Scientist: The target is a bacterial response regulator receiver protein: MPKFPLKRVMYIEDEPDIRSIVQIALEKIGGLTVTTCGSGRETIGLALDFNPDLILLDVMMPDMDGFAVLQAIRSLPQLVNVPVVFVTAKTQSHEIDQYKEEGISDIITKPFDPVALPKIINDIWEKIYE

The starting binder is a nanobody, numbered sequentially like the target: QVQLQESGGGLVQAGGSLRLSCAASGRTSSIISTGWFRQAPGTEREFVAAIIWSDDTTYYADSVKGRFTISIDKAKNTVYLQMNSLKPEDTAVYYCAAAAALGRRYYATYWGQGTQVTVSS

Predicted starting complex, target first:
């Protein structure tokens, strides 16, 4: 089945207050089905159970390198084609270019307005599947 | 390219066991992982279990934990799914799939044709 429209979003973020705010915004404003994960270690198991359409991945987690999480996602048949969007405070163009060389679908910069986030990710989703 | 062939499906009573095989051929050195998936009529295909070829790390769907075991014989390029304590809800076509590396940052997914498992009450 095509993945249009976007329904299932997984957000990987170690800060619990940010996880809660984003989950509420994506569910209540975006109408999406959302799960969140605070640990790189638990990401793969949760992603396999949840079967996301899109993964938002904070690359600045202290427990696990976001690129290592990306590689683990790419190593499994269920997850290898799931679009991954990095969430980062880094804004320099060479850093953004380096991230895109790793095969991610797009980048969201911090800080972001949680109220605007559902529209941001729907716009990204439409670009992936144009 | 990688070709996958499932075998071992059939009819079994509830509480019984089956072992499925997924034999890989072609460019098998490119395979990173193999997973099992299932689809019953009128439902979406769902994840069952997966194994990473390099280190034998395994993953299981909650619905099969403790009943199913995934394993690999790397010499035969074959992944197995041992299914114990089968329930009528396990009735489905079972598919294996492999994730393969085609180069740096390039991956492909290959699917088998499926094997029917039917669990009677």
């Amino acid at each position: 089945m095509p993945k249009f429209p976007l329904k299932r979003v997984m957000y990987i973020e170690d800060e619990p207050d940010i996880r809660s705010i984003v989950q509420i915004a994506l569910e209540k404003i975006g109408g999406l089905t959302v799960t969140t994960c605070g640990s790189g270690r638990e990401t793969i198991g949760l992603a396999l159970d949840f079967n996301p359409d899109l993964i938002l991945l904070d690359v600045m987690m202290p427990d696990m390198d976001g690129f290592a999480v990306l590689q683990a996602i790419r190593s499994l048949p269920q997850l290898v084609n799931v679009p991954v969007v990095f969430v980062t405070a880094k804004t320099q163009s060479h850093e953004i270019d380096q991230y895109k060389e790793e095969g991610i679908s797009d980048i969201i910069t911090k800080p972001f307005d949680p109220v605007a986030l559902p529209k941001i990710i729907n716009d990204i989703w439409e670009k992936i599947y144009e | 390219q990688v070709q996958l062939q499932e075998s071992g499906g059939g009819l079994v009573q509830a509480g019984g066991s089956l072992r499925l095989s997924c034999a890989a051929s072609g460019r098998t050195s490119s395979i990173i992982s193999t997973g099992w998936f299932r689809q019953a009529p009128g439902t979406e295909r769902e994840f069952v279990a997966a194994i990473i070829w390099s280190d034998d790390t395994t993953y299981y769907a909650d619905s099969v934990k403790g009943r199913f075991t995934i394993s690999i014989d790397k010499a035969k390029n074959t992944v197995y799914l041992q299914m114990n304590s089968l329930k009528p809800e396990d009735t489905a076509v079972y598919y294996c799939a492999a994730a393969a590396a085609l180069g740096r940052r390039y991956y492909a997914t290959y699917w088998g044709q499926g094997t029917q498992v039917t669990v009677s009450s």

Where does it sit?

Colleague: Over the target's Ser75-Leu76-Pro77-Gln78 stretch, flanked by Ile44 and Leu48 on one side and Arg74, Val80 and Glu102 on the other. All structures and effects on binding here are computed predictions, not measurements.

Scientist: Might the S33K+G35N+A98D+A99K candidate be expected to bind more poorly?

Colleague: Yes, poorer binding is expected, with no reliable pose. In the parent, our best design so far, Ser33 hydrogen-bonds to the target's Ser75 backbone and Ala99 lies against its Leu76 and Pro77. Lysines may crowd that spot, though four mutations share the blame.

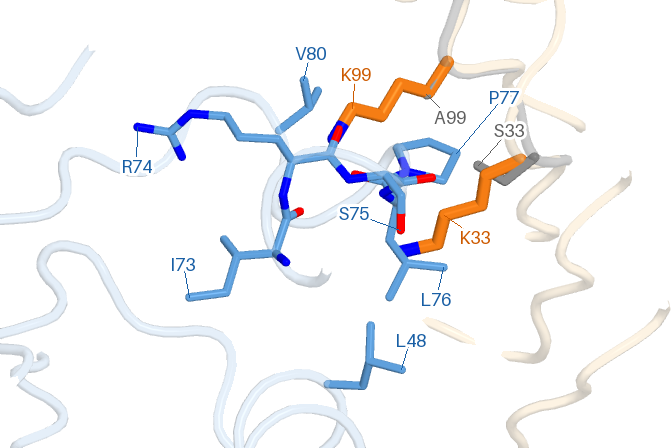
A99K and S33K overlaid on the parent's pose near target Ser75, Leu76 and Pro77, with old side chains gray, new ones orange and target residues blue. The close-ups each come from a single predicted structure, whose polar contacts are dashed; the text counts only contacts that most of the models share.

Scientist: Is it true that R105Y would leave binding unaffected?

Colleague: No, predicted binding drops. Arg105 in CDR3 forms a salt bridge with the target's Glu102, which tyrosine cannot. That may matter in this parent, but the candidate has no dependable pose to check.

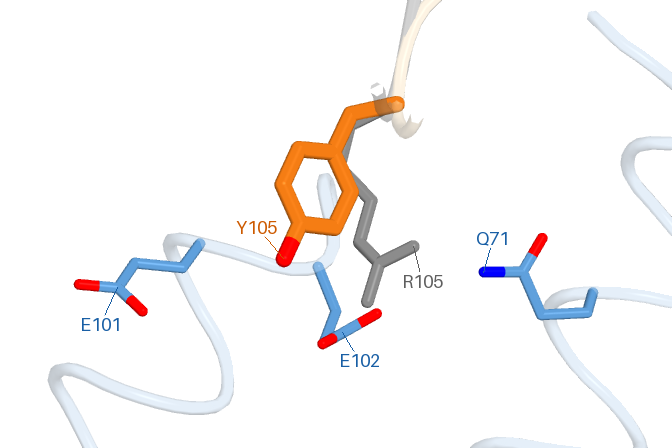
R105Y beside target Gln71, Glu101 and Glu102.

Scientist: Would A50E+Y107W hurt how this binder sticks?

Colleague: Yes, it's predicted to hurt, and the pose becomes uncertain. Ala50 in CDR2 grazes the target's Leu76, an oily neighbour for glutamate, while Tyr107 rests on its Arg74 and Val80, where tryptophan could be too big. Either might be responsible.

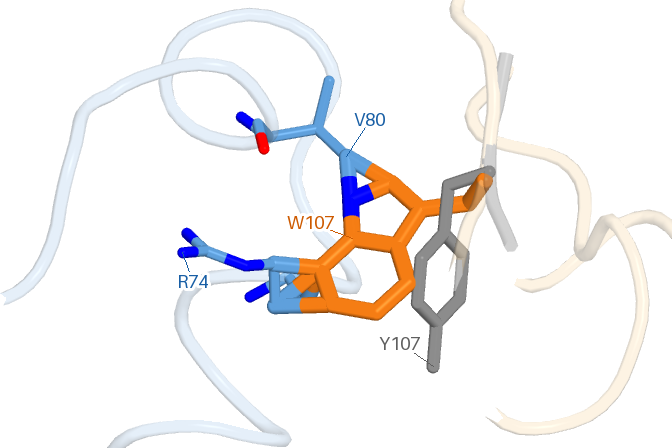
Y107W beside target Arg74 and Val80.

Scientist: Can I order I52H without worrying about losing binding?

Colleague: No, predicted binding falls. Ile52 in CDR2 sits against the target's Leu76. A polar histidine ring probably suits that leucine less well, though no clear pose emerges.

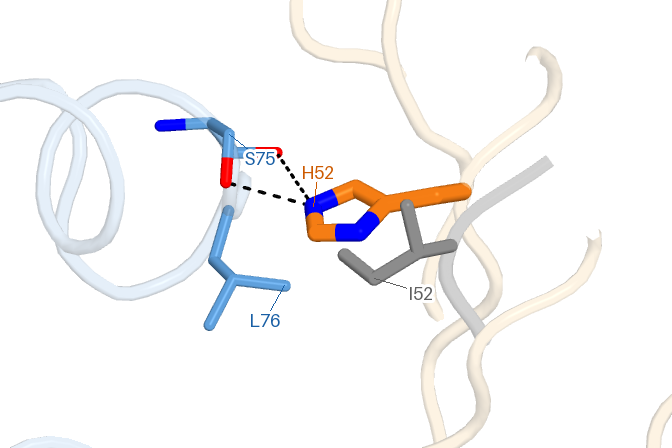
I52H beside target Ser75 and Leu76.

Scientist: Might T109A be expected to bind more poorly?

Colleague: No, it's expected to bind far better, and becomes the parent. Thr109 in CDR3 only brushes the target's Pro77, Val80 and Asn81, whereas alanine settles against Pro77. Its small nonpolar side chain plausibly lets the loop approach more closely, although the binder's Phe47 loses contact with target Gln78.

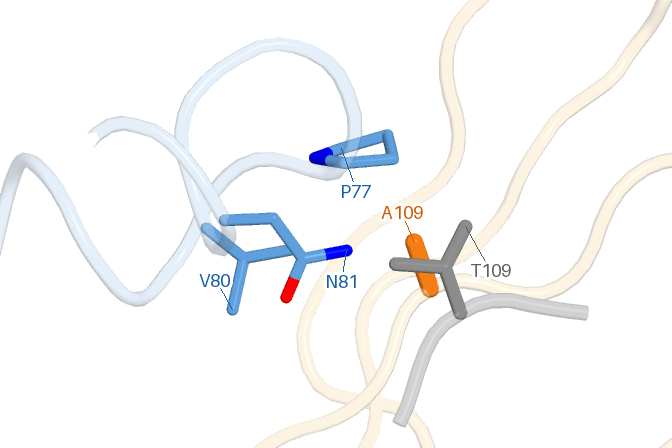
T109A beside target Pro77, Val80 and Asn81.

Scientist: Would S33Q+A97L+A99R+A108M leave binding unaffected?

Colleague: No, predicted binding drops sharply, with no trustworthy pose. All four side chains grow. Ser33, Ala97 and Ala99 meet the target's Ser75 to Pro77, and Ala108 skims its Val80, so crowding is plausible but can't be pinned on one mutation.

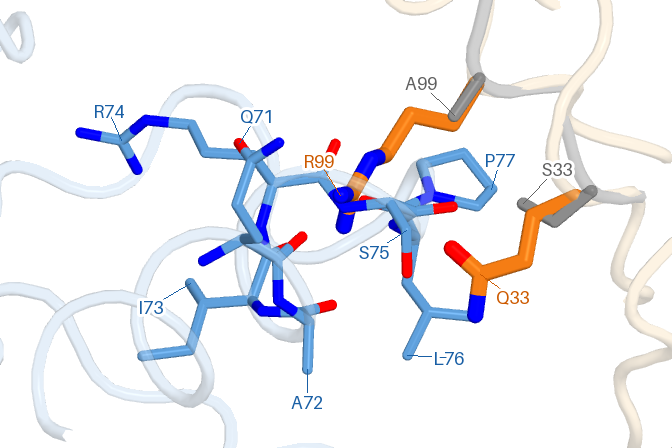
A99R and S33Q overlaid on the parent's pose near target Gln71 through Pro77.

Scientist: Would R105G+Y107F hurt binding?

Colleague: Yes, it's predicted to hurt. Glycine gives up Arg105's contacts with the target's Glu101 and Glu102, salt bridge included. Phenylalanine keeps touching target Arg74 and Val80 and adds Ser75, but lacks the hydrogen bond Tyr107 makes to Gln71 in this parent. Either loss could contribute.

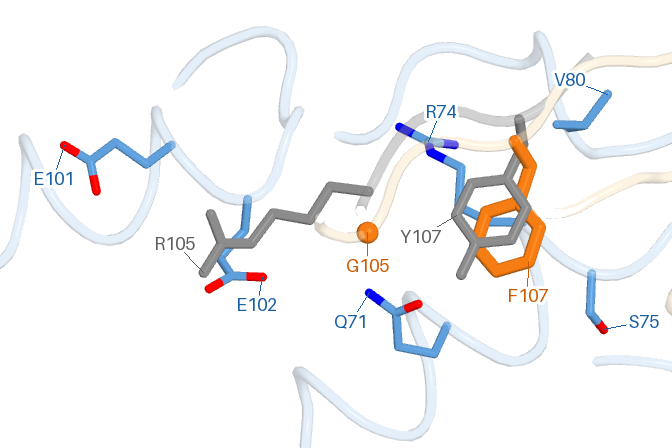
Y107F and R105G near target Gln71, Arg74, Val80, Glu101 and Glu102.

Scientist: Can I order A50L+R105Y without losing binding?

Colleague: Yes, predicted binding improves, making this the parent. Leu50 lies against the target's Leu76 and Pro77, a hydrophobic match alanine hardly reaches. Tyr105 rests on target Glu101 and Glu102 without a salt bridge, so that bridge is dispensable here. R105Y alone does worse in the starting design, so Leu50 or Ala109 may compensate, but A50L is never tested alone.

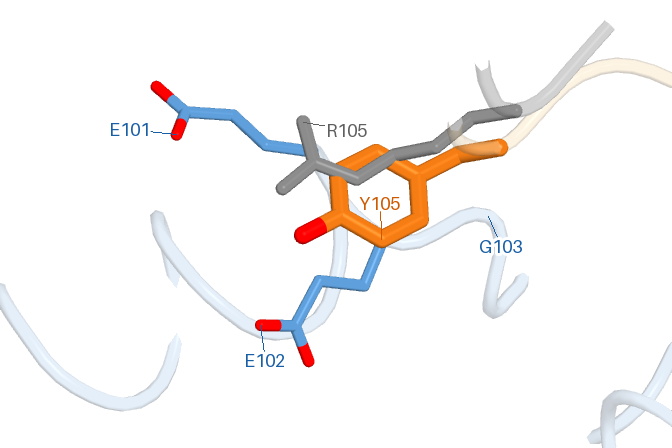
R105Y beside target Glu101, Glu102 and Gly103.

Scientist: Might I32L be expected to weaken binding?

Colleague: No, predicted binding is similar, and the parent stays. At this CDR1 position, both isomers touch the target's Ser75, consistent with their matching size and chemistry.

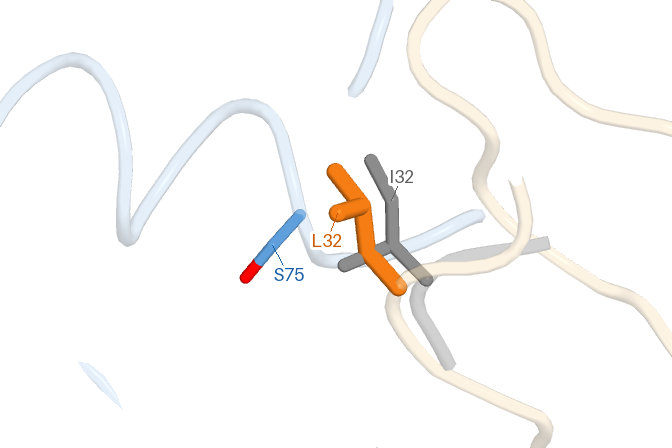
I32L beside target Ser75.

Scientist: Is it true that A97S+Y105R+Y106L+Y107F would leave binding unaffected?

Colleague: No, a large drop is predicted, without a reliable pose. Serine puts a hydroxyl where Ala97 meets the target's Pro77, and the rest replace three tyrosines lying near its Glu101, Glu102, Arg74 and Val80. Arginine at 105 works in earlier parents, but these effects can't be separated.

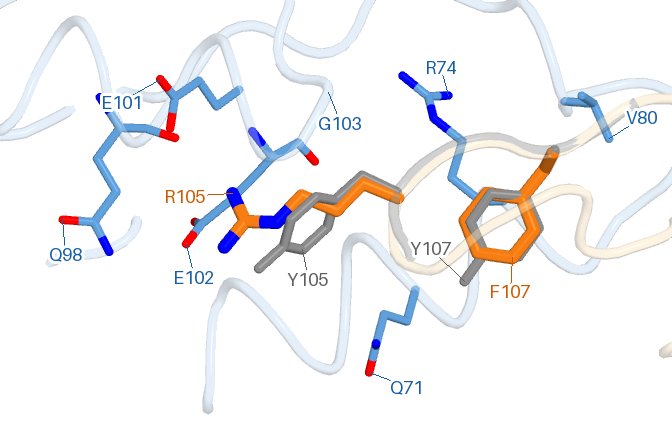
Y105R and Y107F overlaid on the parent's pose near target Arg74, Val80, Glu101 and Glu102.

Scientist: Would I32L+A98L hurt how it sticks?

Colleague: No, the prediction shows no real effect, so we keep the parent. Leu32 again meets the target's Ser75, and Leu98, like the alanine, only grazes its Pro77. The extra bulk presumably points away from the interface.

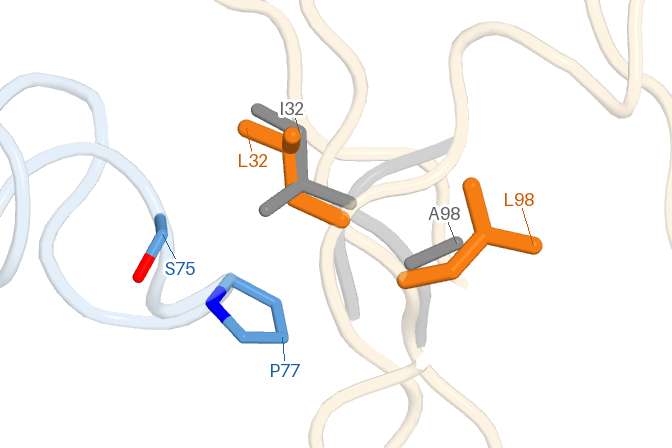
I32L and A98L near target Ser75 and Pro77.

Scientist: Can I order I32L+A101R+G103S+Y106H without risking binding?

Colleague: Yes, binding is predicted to improve, and all four carry forward. Leu32 stays on the target's Ser75, Arg101 just reaches its Gln71, and Ser103 and His106 make no lasting contact. The binder's Tyr59 and Ala99 pick up target Gly45 and Leu76, but they do so with I32L alone too, so the contacts don't explain the gain.

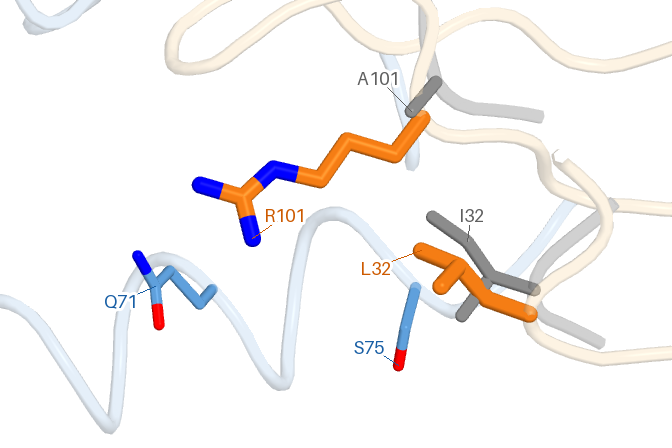
I32L and A101R near target Gln71 and Ser75.

Scientist: Might A99Y be expected to bind more poorly?

Colleague: Yes, far poorer binding is expected, with no settled pose. Ala99 nestles against the target's Ser75, Leu76 and Pro77, apparently leaving no room for a ring. This single mutation supports crowding as a reading of the lysine and arginine candidates too.

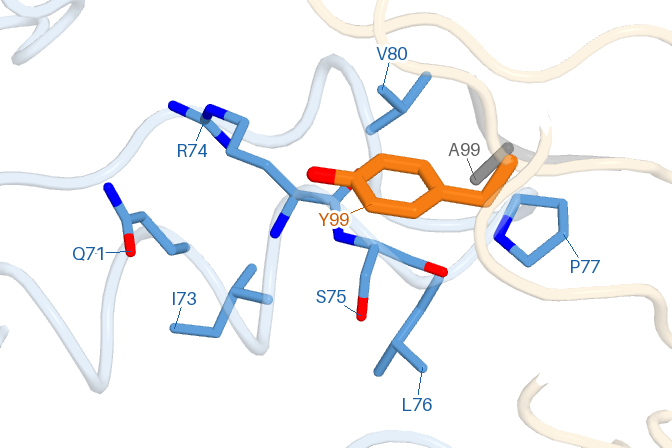
A99Y overlaid on the parent's pose near target Ser75, Leu76 and Pro77.

Scientist: Would S33R+A99L leave binding unchanged?

Colleague: No, predicted binding falls steeply and the pose is unclear. Arginine replaces the serine bonded to the target's Ser75 backbone, and leucine enlarges Ala99. Position 33 never changes without 99, so its own contribution remains unknown.

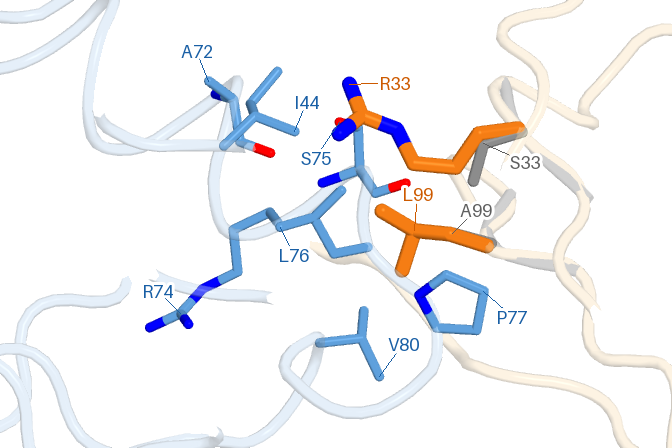
S33R and A99L overlaid on the parent's pose near target Arg74 through Pro77.

Scientist: Would Y107N hurt binding?

Colleague: No, little change is predicted, and the parent keeps its tyrosine. Asparagine trades the ring's packing on the target's Arg74 and Val80 for a hydrogen bond to the Arg74 backbone, which may roughly compensate.

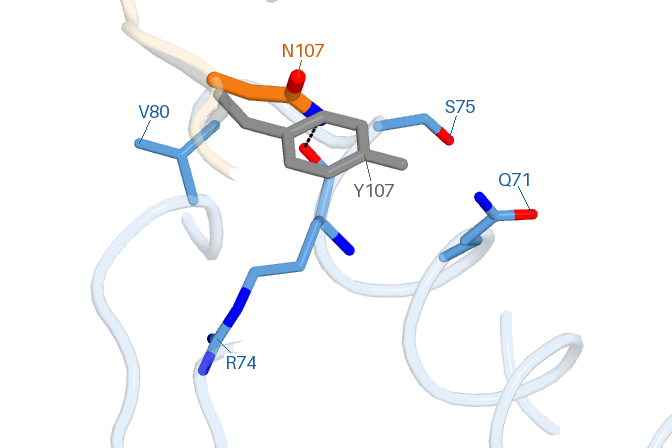
Y107N near target Gln71, Arg74, Ser75 and Val80.

Scientist: Can I order A97F without worrying about binding?

Colleague: No, a large loss is predicted, and no convincing pose remains. Ala97 sits directly against the target's Pro77. Phenylalanine is nonpolar too, so size is the likelier problem.

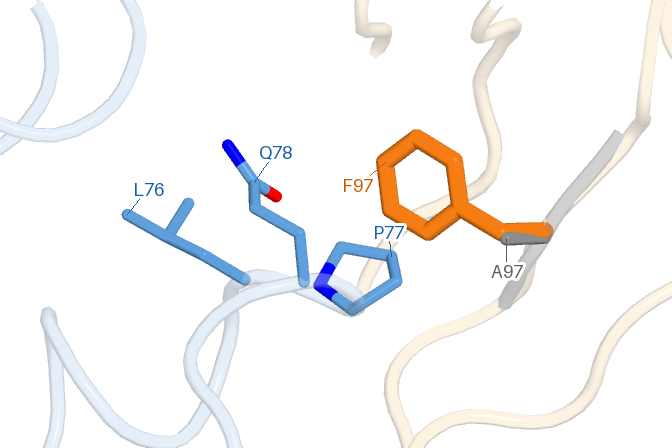
A97F overlaid on the parent's pose near target Leu76, Pro77 and Gln78.

Scientist: Might Y59W be expected to bind more poorly?

Colleague: Yes, much poorer binding is expected. Tyr59 in CDR2 covers the target's Ile44, Gly45 and Leu48. Tryptophan loses Gly45, and the binder's Leu50 comes off Leu48. The wider ring may sit badly on that helix, though these small changes hardly account for so large a drop.

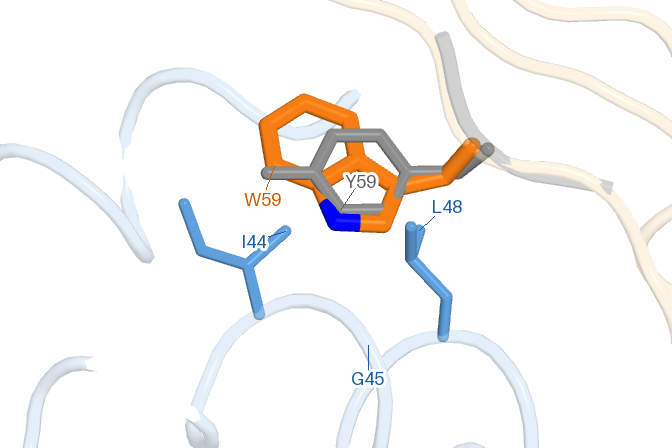
Y59W beside target Ile44, Gly45 and Leu48.

Scientist: Which design is best overall?

Colleague: The one carrying I32L+A50L+A101R+G103S+R105Y+Y106H+T109A, predicted to bind far better than the start, with a confidently modelled interface: QVQLQESGGGLVQAGGSLRLSCAASGRTSSILSTGWFRQAPGTEREFVALIIWSDDTTYYADSVKGRFTISIDKAKNTVYLQMNSLKPEDTAVYYCAAAARLSRYHYAAYWGQGTQVTVSS

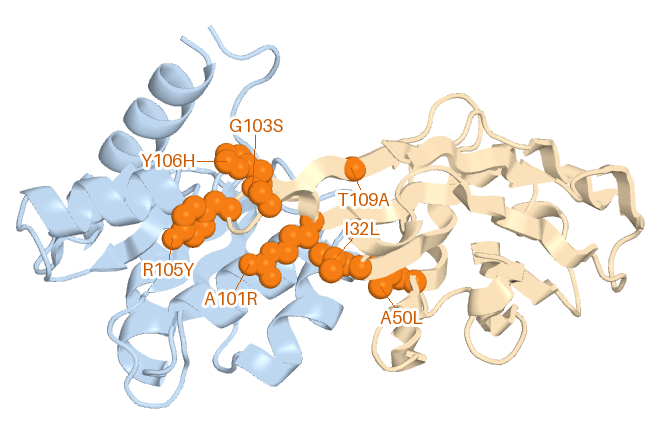
The final complex, with the target pale blue, the binder pale orange and side chains that differ from the start as orange spheres.

Scientist: So what does this target want from a binder?

Colleague: The predictions favor a close, nonpolar fit around its Leu76 and Pro77. That means alanines at binder positions 97, 99 and 109, all touching Pro77, with Leu50 reaching across to the target's Leu48. They also favor keeping Tyr59 on the helix bearing Ile44 and Leu48, Ile52 over histidine, and probably Ser33 for its hydrogen bond to the target's Ser75 backbone. Framework residues Phe37 and Phe47 round out the contact at target Gln78 and Leu48.

The edges look more forgiving. Binder position 32 takes isoleucine or leucine, 107 takes tyrosine or asparagine, and 105 can face the target's glutamates with arginine or tyrosine, depending on the other mutations. Above all, the predictions argue against bulk at 97 or 99 and tryptophan at 59.